The target, an XRE family transcriptional regulator from Streptomyces, or possibly one domain of it: MRPKYPKHRLVSPDLLKLLMKRTGTGREVSVRDLADIVGVPHQTIGHLTAGTRIDVDGGLAHRIAAAIGVDDAILWIPVQRAGLMLLGAAADDRTTADPQATVA

The starting design, a 74-residue minibinder: DSREILFEVRLGDNAWAELERDGNRLRLSIMEDGRLIRVLMDLYIESEEELKEFKELLPKFALSFIERVIARRQ

Predicted starting complex, target first:
Amino acid sequence: MRPKYPKHRLVSPDLLKLLMKRTGTGREVSVRDLADIVGVPHQTIGHLTAGTRIDVDGGLAHRIAAAIGVDDAILWIPVQRAGLMLLGAAADDRTTADPQATVA
Amino acid sequence: DSREILFEVRLGDNAWAELERDGNRLRLSIMEDGRLIRVLMDLYIESEEELKEFKELLPKFALSFIERVIARRQ
Repeated sequence: MRPKYPKHRLVSPDLLKLLMKRTGTGREVSVRDLADIVGVPHQTIGHLTAGTRIDVDGGLAHRIAAAIGVDDAILWIPVQRAGLMLLGAAADDRTTADPQATVA
Repeated sequence: DSREILFEVRLGDNAWAELERDGNRLRLSIMEDGRLIRVLMDLYIESEEELKEFKELLPKFALSFIERVIARRQ
């Protein structure tokens, strides 16, 4: 059963690694430390920093951002909002040739 | 005074994101009409090399946040 909240995608593995070195709380967190704080196996955090599995459930995404001490928007973008990016475009209905070639 | 604005990204007519340094403190925030609306990141750095890393990386993710912020305000 999937959680009610949609998956979120890590915006930048490099930014996550930098922020783990210099968190908003003023201390460095290791992969193990972050995993313990947010309640996941350390491999979950390792995959994020490596960029090999970068989608997580929204609850986990929030917990990671909170543990780091930054706003969710620094680290995450919602994956399930397939149409949201089109709504946010200033020139909507512009043929940005390919937000989905033929926006479905 | 050690405060400086490292970069700004325009979000709208009277809104921008700005990265500010004050000594070893680094803050990224959303400003609108001269008001602080939201702090995205507020942390301490230990070296000029760390500052350089932030300056290289932060613009890459600003667009995804901008899109989220704009969408929520509509």

The site combines a hydrophobic patch, including target L15, L18, L19, V70 and I74, with charged residues such as target K21, R22 and D71. The binder meets it with its helix and fourth strand. On the helix, binder F54, L57, L58 and F61 cover the target from V11 to L19. On the strand, binder L40 forms a backbone hydrogen bond with target D71, and binder R38 makes a salt bridge to the same residue. Binder E46, E50 and E53 pair with target R22 or K21.

Every structure and outcome here is computed, and none comes from a binding measurement. Each trial is compared with the working design, the best one so far. Changed positions always belong to the binder.

## Trial 1

What follows from L to Q at position 28 and L to Y at position 43, both on strands, with F to L at position 54 on the helix?

Prediction: The modelled interface deteriorates, and the starting design stays. Binder F54 originally rests on target L18 and L19, while the two leucines only graze the target. The variant has no reliable pose, so its contacts are unknown, but losing aromatic bulk over the patch may contribute.

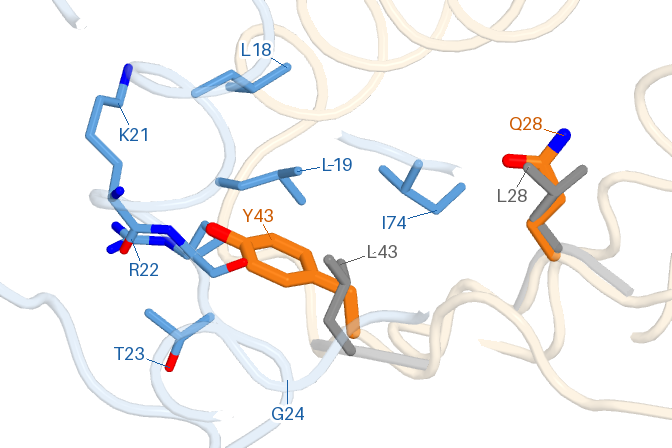
L to Y at position 43 and L to Q at position 28 are overlaid on the earlier pose near target L19, R22 and I74, with old side chains gray, new ones orange and target residues blue. Each close-up shows one of several predicted models, with close polar atoms joined by dashes; the text follows the consensus of the predictions, so the two can differ.

## Trial 2

How does the helix respond to R to N at position 68 and A to L at position 71?

Prediction: The effect is negative, and neither change is kept. Binder N68 hydrogen bonds to the backbone of target A73 and W76, which the arginine only brushes, and binder L71 reaches target R81. However, the pose shifts, separating binder E46 from target R22 and binder F65 from target A73. The new contacts apparently fail to repay these losses.

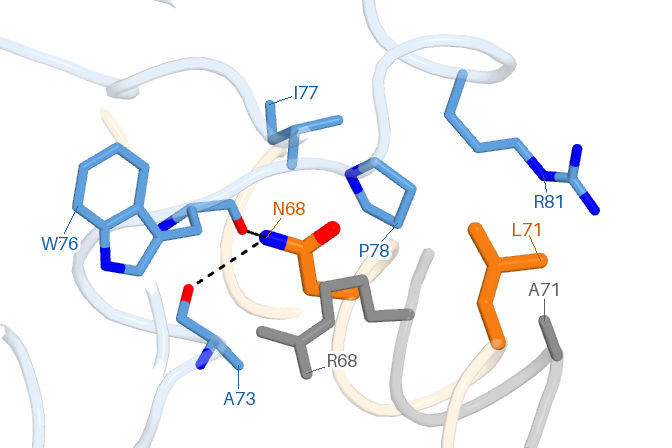
R to N at position 68 and A to L at position 71 appear near target A73, W76 and R81, with the old binder overlaid on the new pose.

## Trial 3

What about F to Y at position 54 and L to F at position 58 on the helix, plus Q to L at position 74 at the chain's end?

Prediction: The variant is expected to bind more weakly and is dropped. Its placement is uncertain. Binder F54 and L58 normally cover target L15, L18 and L19, where an added hydroxyl and a larger ring may be hard to accommodate.

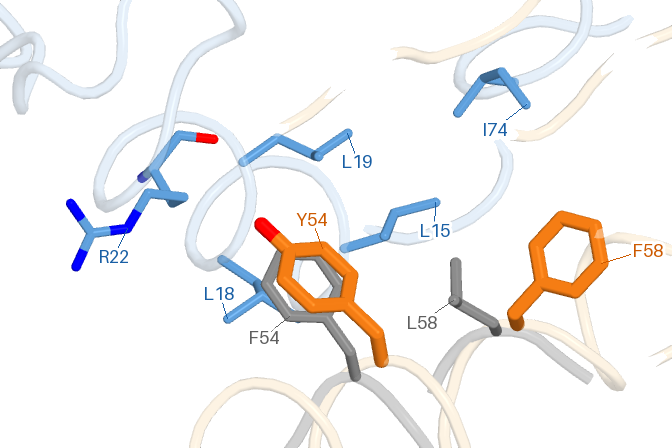
F to Y at position 54 and L to F at position 58 are shown with target L15, L18 and L19.

## Trial 4

What comes of L to I at position 43 on the fourth strand and L to F at position 57 on the helix?

Prediction: The modelled interface deteriorates sharply, so both are discarded. No dependable pose emerges. Binder L57 lies against target D14 and L15 in the working design, and L43 skims the target's R22 to G24 loop. Both replacements are hydrophobic, which suggests a problem of shape.

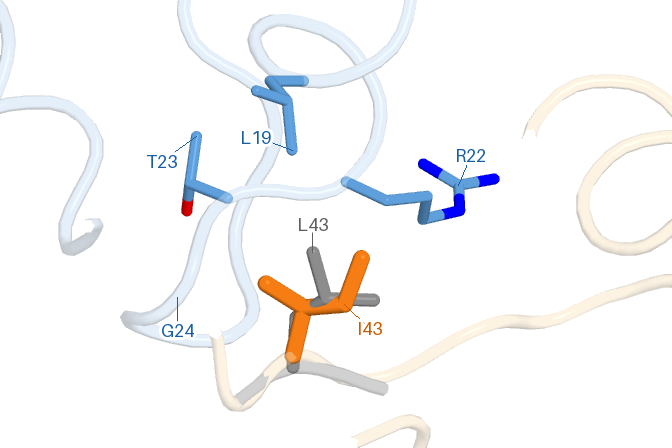
L to I at position 43 is overlaid on the earlier pose beside target L19, R22, T23 and G24.

## Trial 5

How does the design fare with E to P at loop position 46, and L to R at position 57 and L to Y at position 58 on the helix?

Prediction: The effect is strongly negative, and the working design stands. The model cannot place this variant with confidence. Proline cannot reproduce binder E46's salt bridge to target R22, and both leucines against target L15 give way to larger, more polar residues. Any of these could be costly.

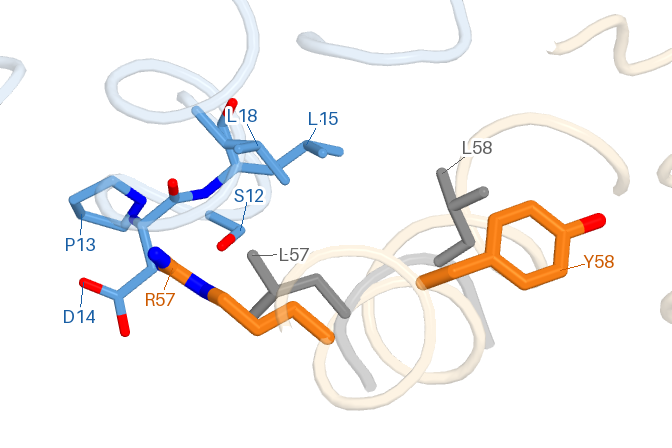
L to R at position 57 and L to Y at position 58 are overlaid on the earlier pose near target D14, L15 and L18.

## Trial 6

What happens with E to Y at loop position 46, alongside F to L at position 54 and E to K at position 67 on the helix?

Prediction: Weaker binding is predicted, and the changes are left behind. In a shifted pose, binder Y46 lies against target R22 and hydrogen bonds to the backbone of target G26, but the salt bridge is gone. Binder L54 keeps target L18 and loses L19, consistent with a smaller side chain covering less. Binder K67 only brushes the target's tail.

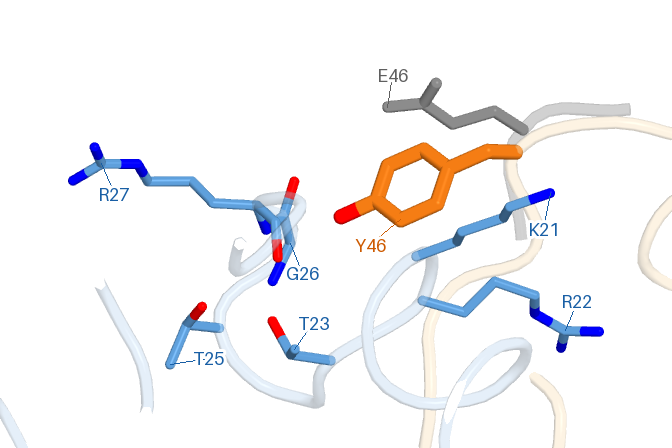
E to Y at position 46 is shown near target R22 and G26, with the old binder overlaid on the new pose.

## Trial 7

What is the effect of M to L at position 41 on the fourth strand, with I to Q at position 45 and E to Y at position 46 in the following loop?

Prediction: The modelled interface deteriorates, and nothing carries forward. The pose is unresolved. Binder M41 ordinarily touches target L19 and V70, where its flexible, unbranched chain may fit better than leucine. The salt bridge from position 46 is also sacrificed again.

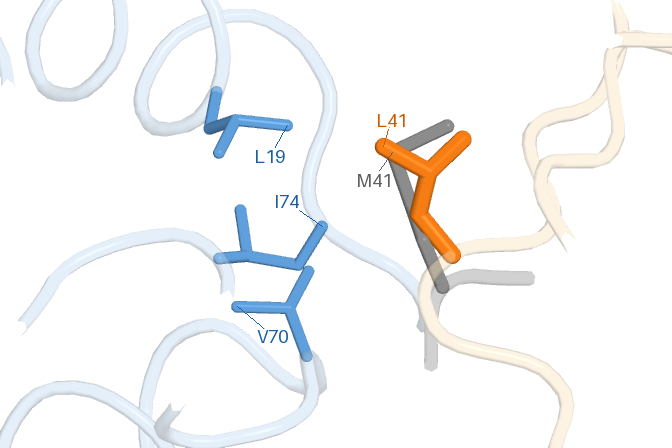
M to L at position 41 is drawn with target L19, V70 and I74.

## Trial 8

Where do S to P at position 2, near the chain's start, and S to G at position 64, on the helix, lead?

Prediction: The modelled interface improves greatly, and this becomes the working design. Neither position touches the target steadily, before or after. The pose shifts, and binder L43 now packs against target T23. Removing a side chain might let the helix settle differently, but the contacts do not explain so large a gain or show which change produces it.

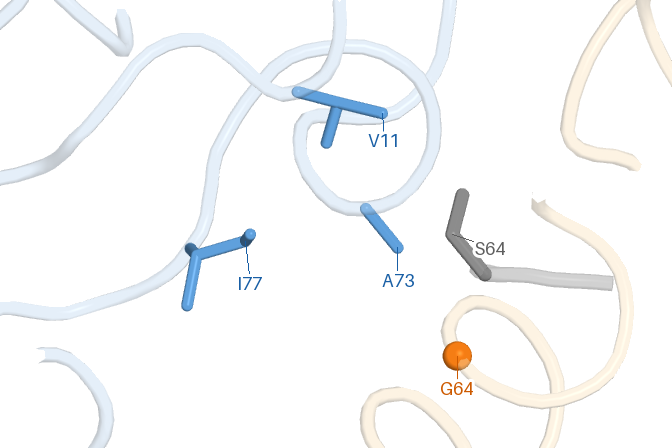
S to G at position 64 is shown with target V11, A73 and I77.

## Trial 9

What do the strand changes R to Y at position 10, D to S at position 42 and L to I at position 43 bring?

Prediction: Binding is expected to be much weaker, and all are rejected. No trustworthy pose is found. Of the original residues, only binder L43 packs firmly, against target R22 and T23. Isoleucine here also features in trial 4, so its branching near the backbone is a suspect, though it is never tested alone.

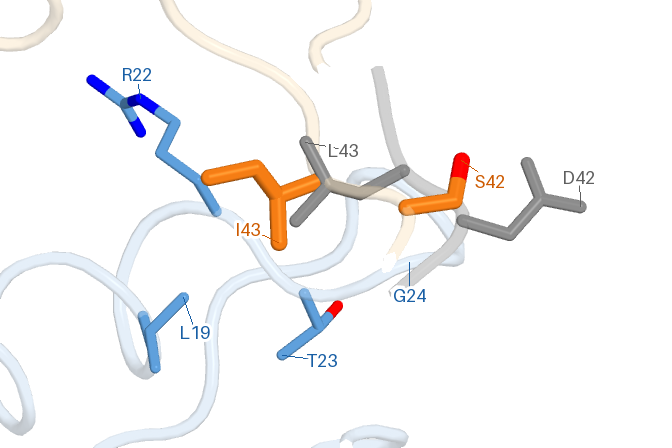
L to I at position 43 and D to S at position 42 appear beside target R22, T23 and G24.

## Trial 10

What results from F to Y at position 7 on the first strand, with E to D at position 50 and F to Q at position 61 on the helix?

Prediction: The effect is strongly negative, leaving the working design in place. Binder D50 keeps a salt bridge to target R22 and adds one to K21, while Y7 stays clear of the target. Binder Q61 loses the phenylalanine's contact with target V11 and S12, and in the shifted pose binder L58 leaves target L15. Lost hydrophobic cover probably outweighs the extra charge pairing.

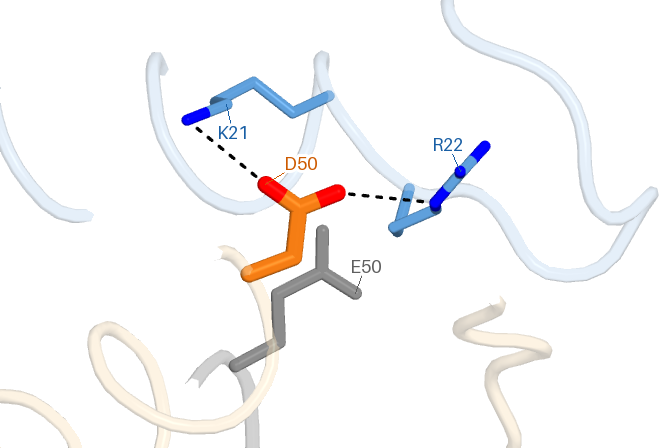
E to D at position 50 is drawn with target K21 and R22.

## Trial 11

How do R to Y at position 10 and G to T at position 12, on the first strand, combine with I to V at loop position 45?

Prediction: The design is predicted to bind more tightly, and all are adopted. Positions 10 and 12 remain away from the target, and binder V45 only grazes target R22 as the pose shifts. Tyrosine and threonine favor strands and may steady the fold, but the contacts offer little explanation. Tyrosine at position 10 is evidently tolerated here, despite its presence in trial 9.

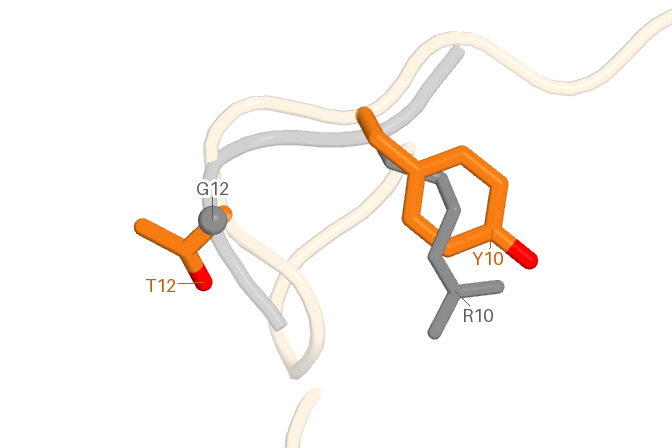
R to Y at position 10 and G to T at position 12 are shown, with no target residue near enough to draw.

## Trial 12

What follows from Y to E at position 44 on the fourth strand, plus P to H at position 59 and F to M at position 65 on the helix?

Prediction: The effect is positive, giving a new working design. Binder M65 keeps target I74 but gives up A73, while binder L40 gains packing on target I74 and binder R68 on target W76. Target K21 switches its salt bridge from binder E53 to E50, and binder M41 leaves target L19. Binder E44, like the tyrosine, only brushes target R22. Position 59 makes no steady contact, though removing proline may regularize the helix. No single change can be credited.

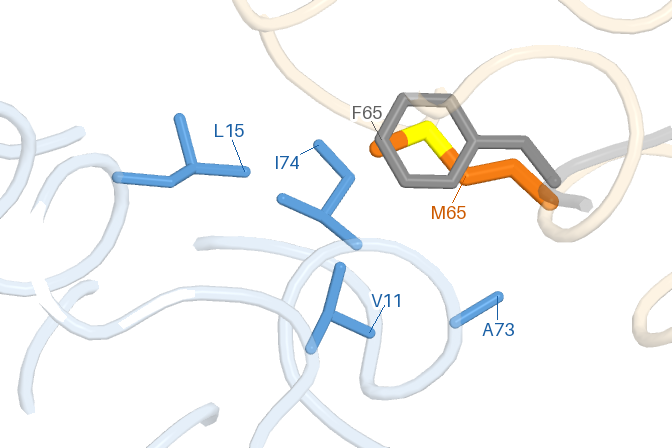
F to M at position 65 appears with target A73 and I74.

## Trial 13

What about E to W at position 44 on the fourth strand, with F to R at position 54 and L to Y at position 57 on the helix?

Prediction: The modelled interface deteriorates severely, and the variant is set aside. It has no credible pose. Binder F54 spans target L18, L19 and R22 in the working design, so arginine would put charge on a hydrophobic patch beside another positive charge. Tyrosine at position 57 may crowd target L15.

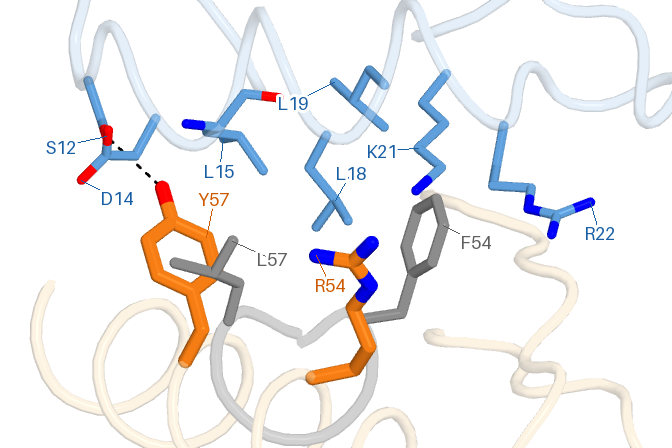
L to Y at position 57 and F to R at position 54 are shown near target L15, L18, L19 and R22.

## Trial 14

What happens with M to R at position 41 on the fourth strand and R to L at position 72 near the helix's end?

Prediction: Much weaker binding is expected, so neither is retained. The binder cannot be placed reliably. Binder M41 sits on target V70 and I74, unpromising neighbors for a charge, and leucine cannot replace binder R72's salt bridge to target D71.

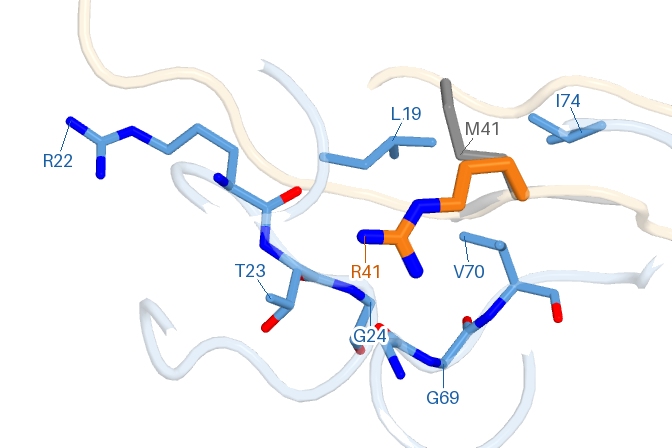
M to R at position 41 is overlaid on the earlier pose near target L19, V70 and I74.

## Trial 15

What comes of L to K at position 43 on the fourth strand, with E to R at position 50 and F to H at position 61 on the helix?

Prediction: The effect is negative, and the working design holds. As the pose shifts, binder K43 trades target R22 and T23 for L19 and I68, hydrogen bonding to the latter's backbone. Binder H61 still touches target V11 and S12. Binder R50 forfeits the salt bridges to target K21 and R22, and binder R72 parts from target D71. The lost charge pairing plausibly contributes.

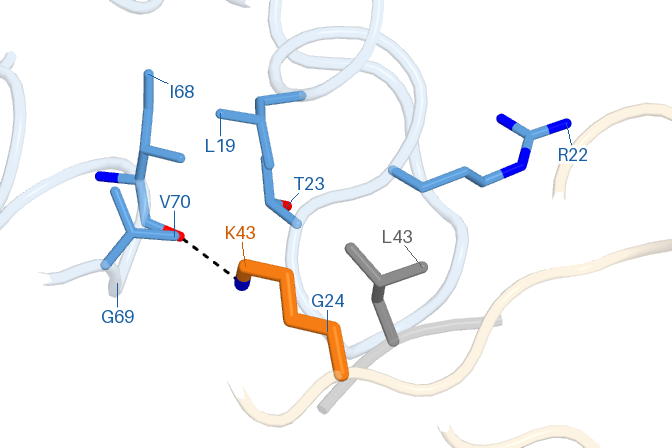
L to K at position 43 is drawn with target L19, R22, T23 and I68.

## Trial 16

How does the design fare with L to A at position 43 on the fourth strand, and E to D at position 53 and M to L at position 65 on the helix?

Prediction: The modelled interface deteriorates greatly, and the changes are discarded. Binder A43 scarcely reaches target R22 and T23, where leucine packs. Binder D53 keeps target L18, and binder L65 adds target A73 to I74. The pose shifts, however, pulling binder L28 off target I74 and binder R68 off target W76 and P78. Shortening position 43 may remove a support.

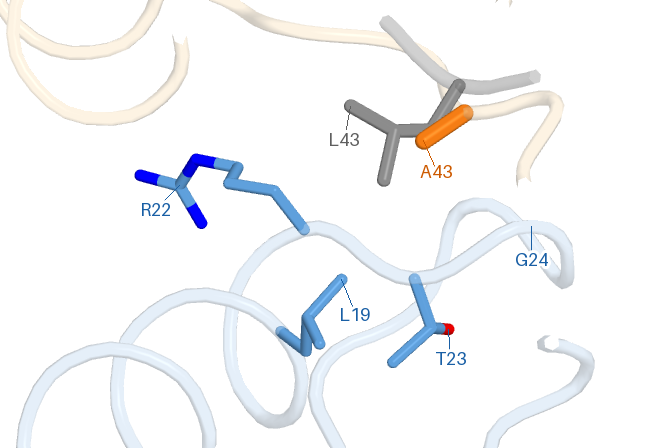
L to A at position 43 appears beside target L19, R22, T23 and G24.

## What the predictions favor

The best design overall comes from trial 12 and also carries the changes from trials 8 and 11. Its modelled interface is confident, and it is predicted to bind much more tightly than the start.

The final design: DPREILFEVYLTDNAWAELERDGNRLRLSIMEDGRLIRVLMDLEVESEEELKEFKELLHKFALGMIERVIARRQ

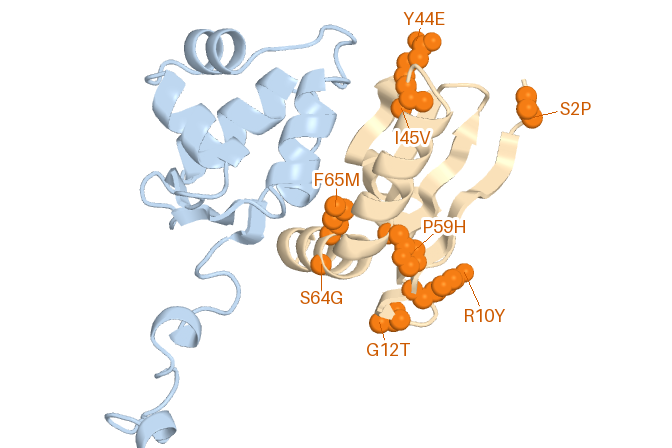
The final complex shows the target in pale blue and the binder in pale orange, with side chains that differ from the start as orange spheres.

The predictions favor a closely fitted hydrophobic center. On the helix, that means binder F54 over target L18 and L19, binder L57 and L58 against target L15, and binder F61 on target V11 and S12. Binder L28, L40, M41 and M65 gather around target I74, with L40 also hydrogen bonding to the backbone of target D71. Binder L43 rests on target R22 and T23.

Around this center they favor complementary charges: glutamates at binder positions 46 and 50 for target R22 and K21, and arginines at binder positions 38 and 72 for target D71. Binder R68 extends the interface along target W76 to P78 and hydrogen bonds to the backbone of target A73 and W76.

Because changes come in groups, individual preferences remain inferences. Still, the predictions argue against replacing binder M41, L43, F54, L57, L58 or F61, even with similar residues, and against giving up salt bridges for new peripheral contacts. They favor keeping this center intact while varying its surroundings, including positions that make no steady contact with the target.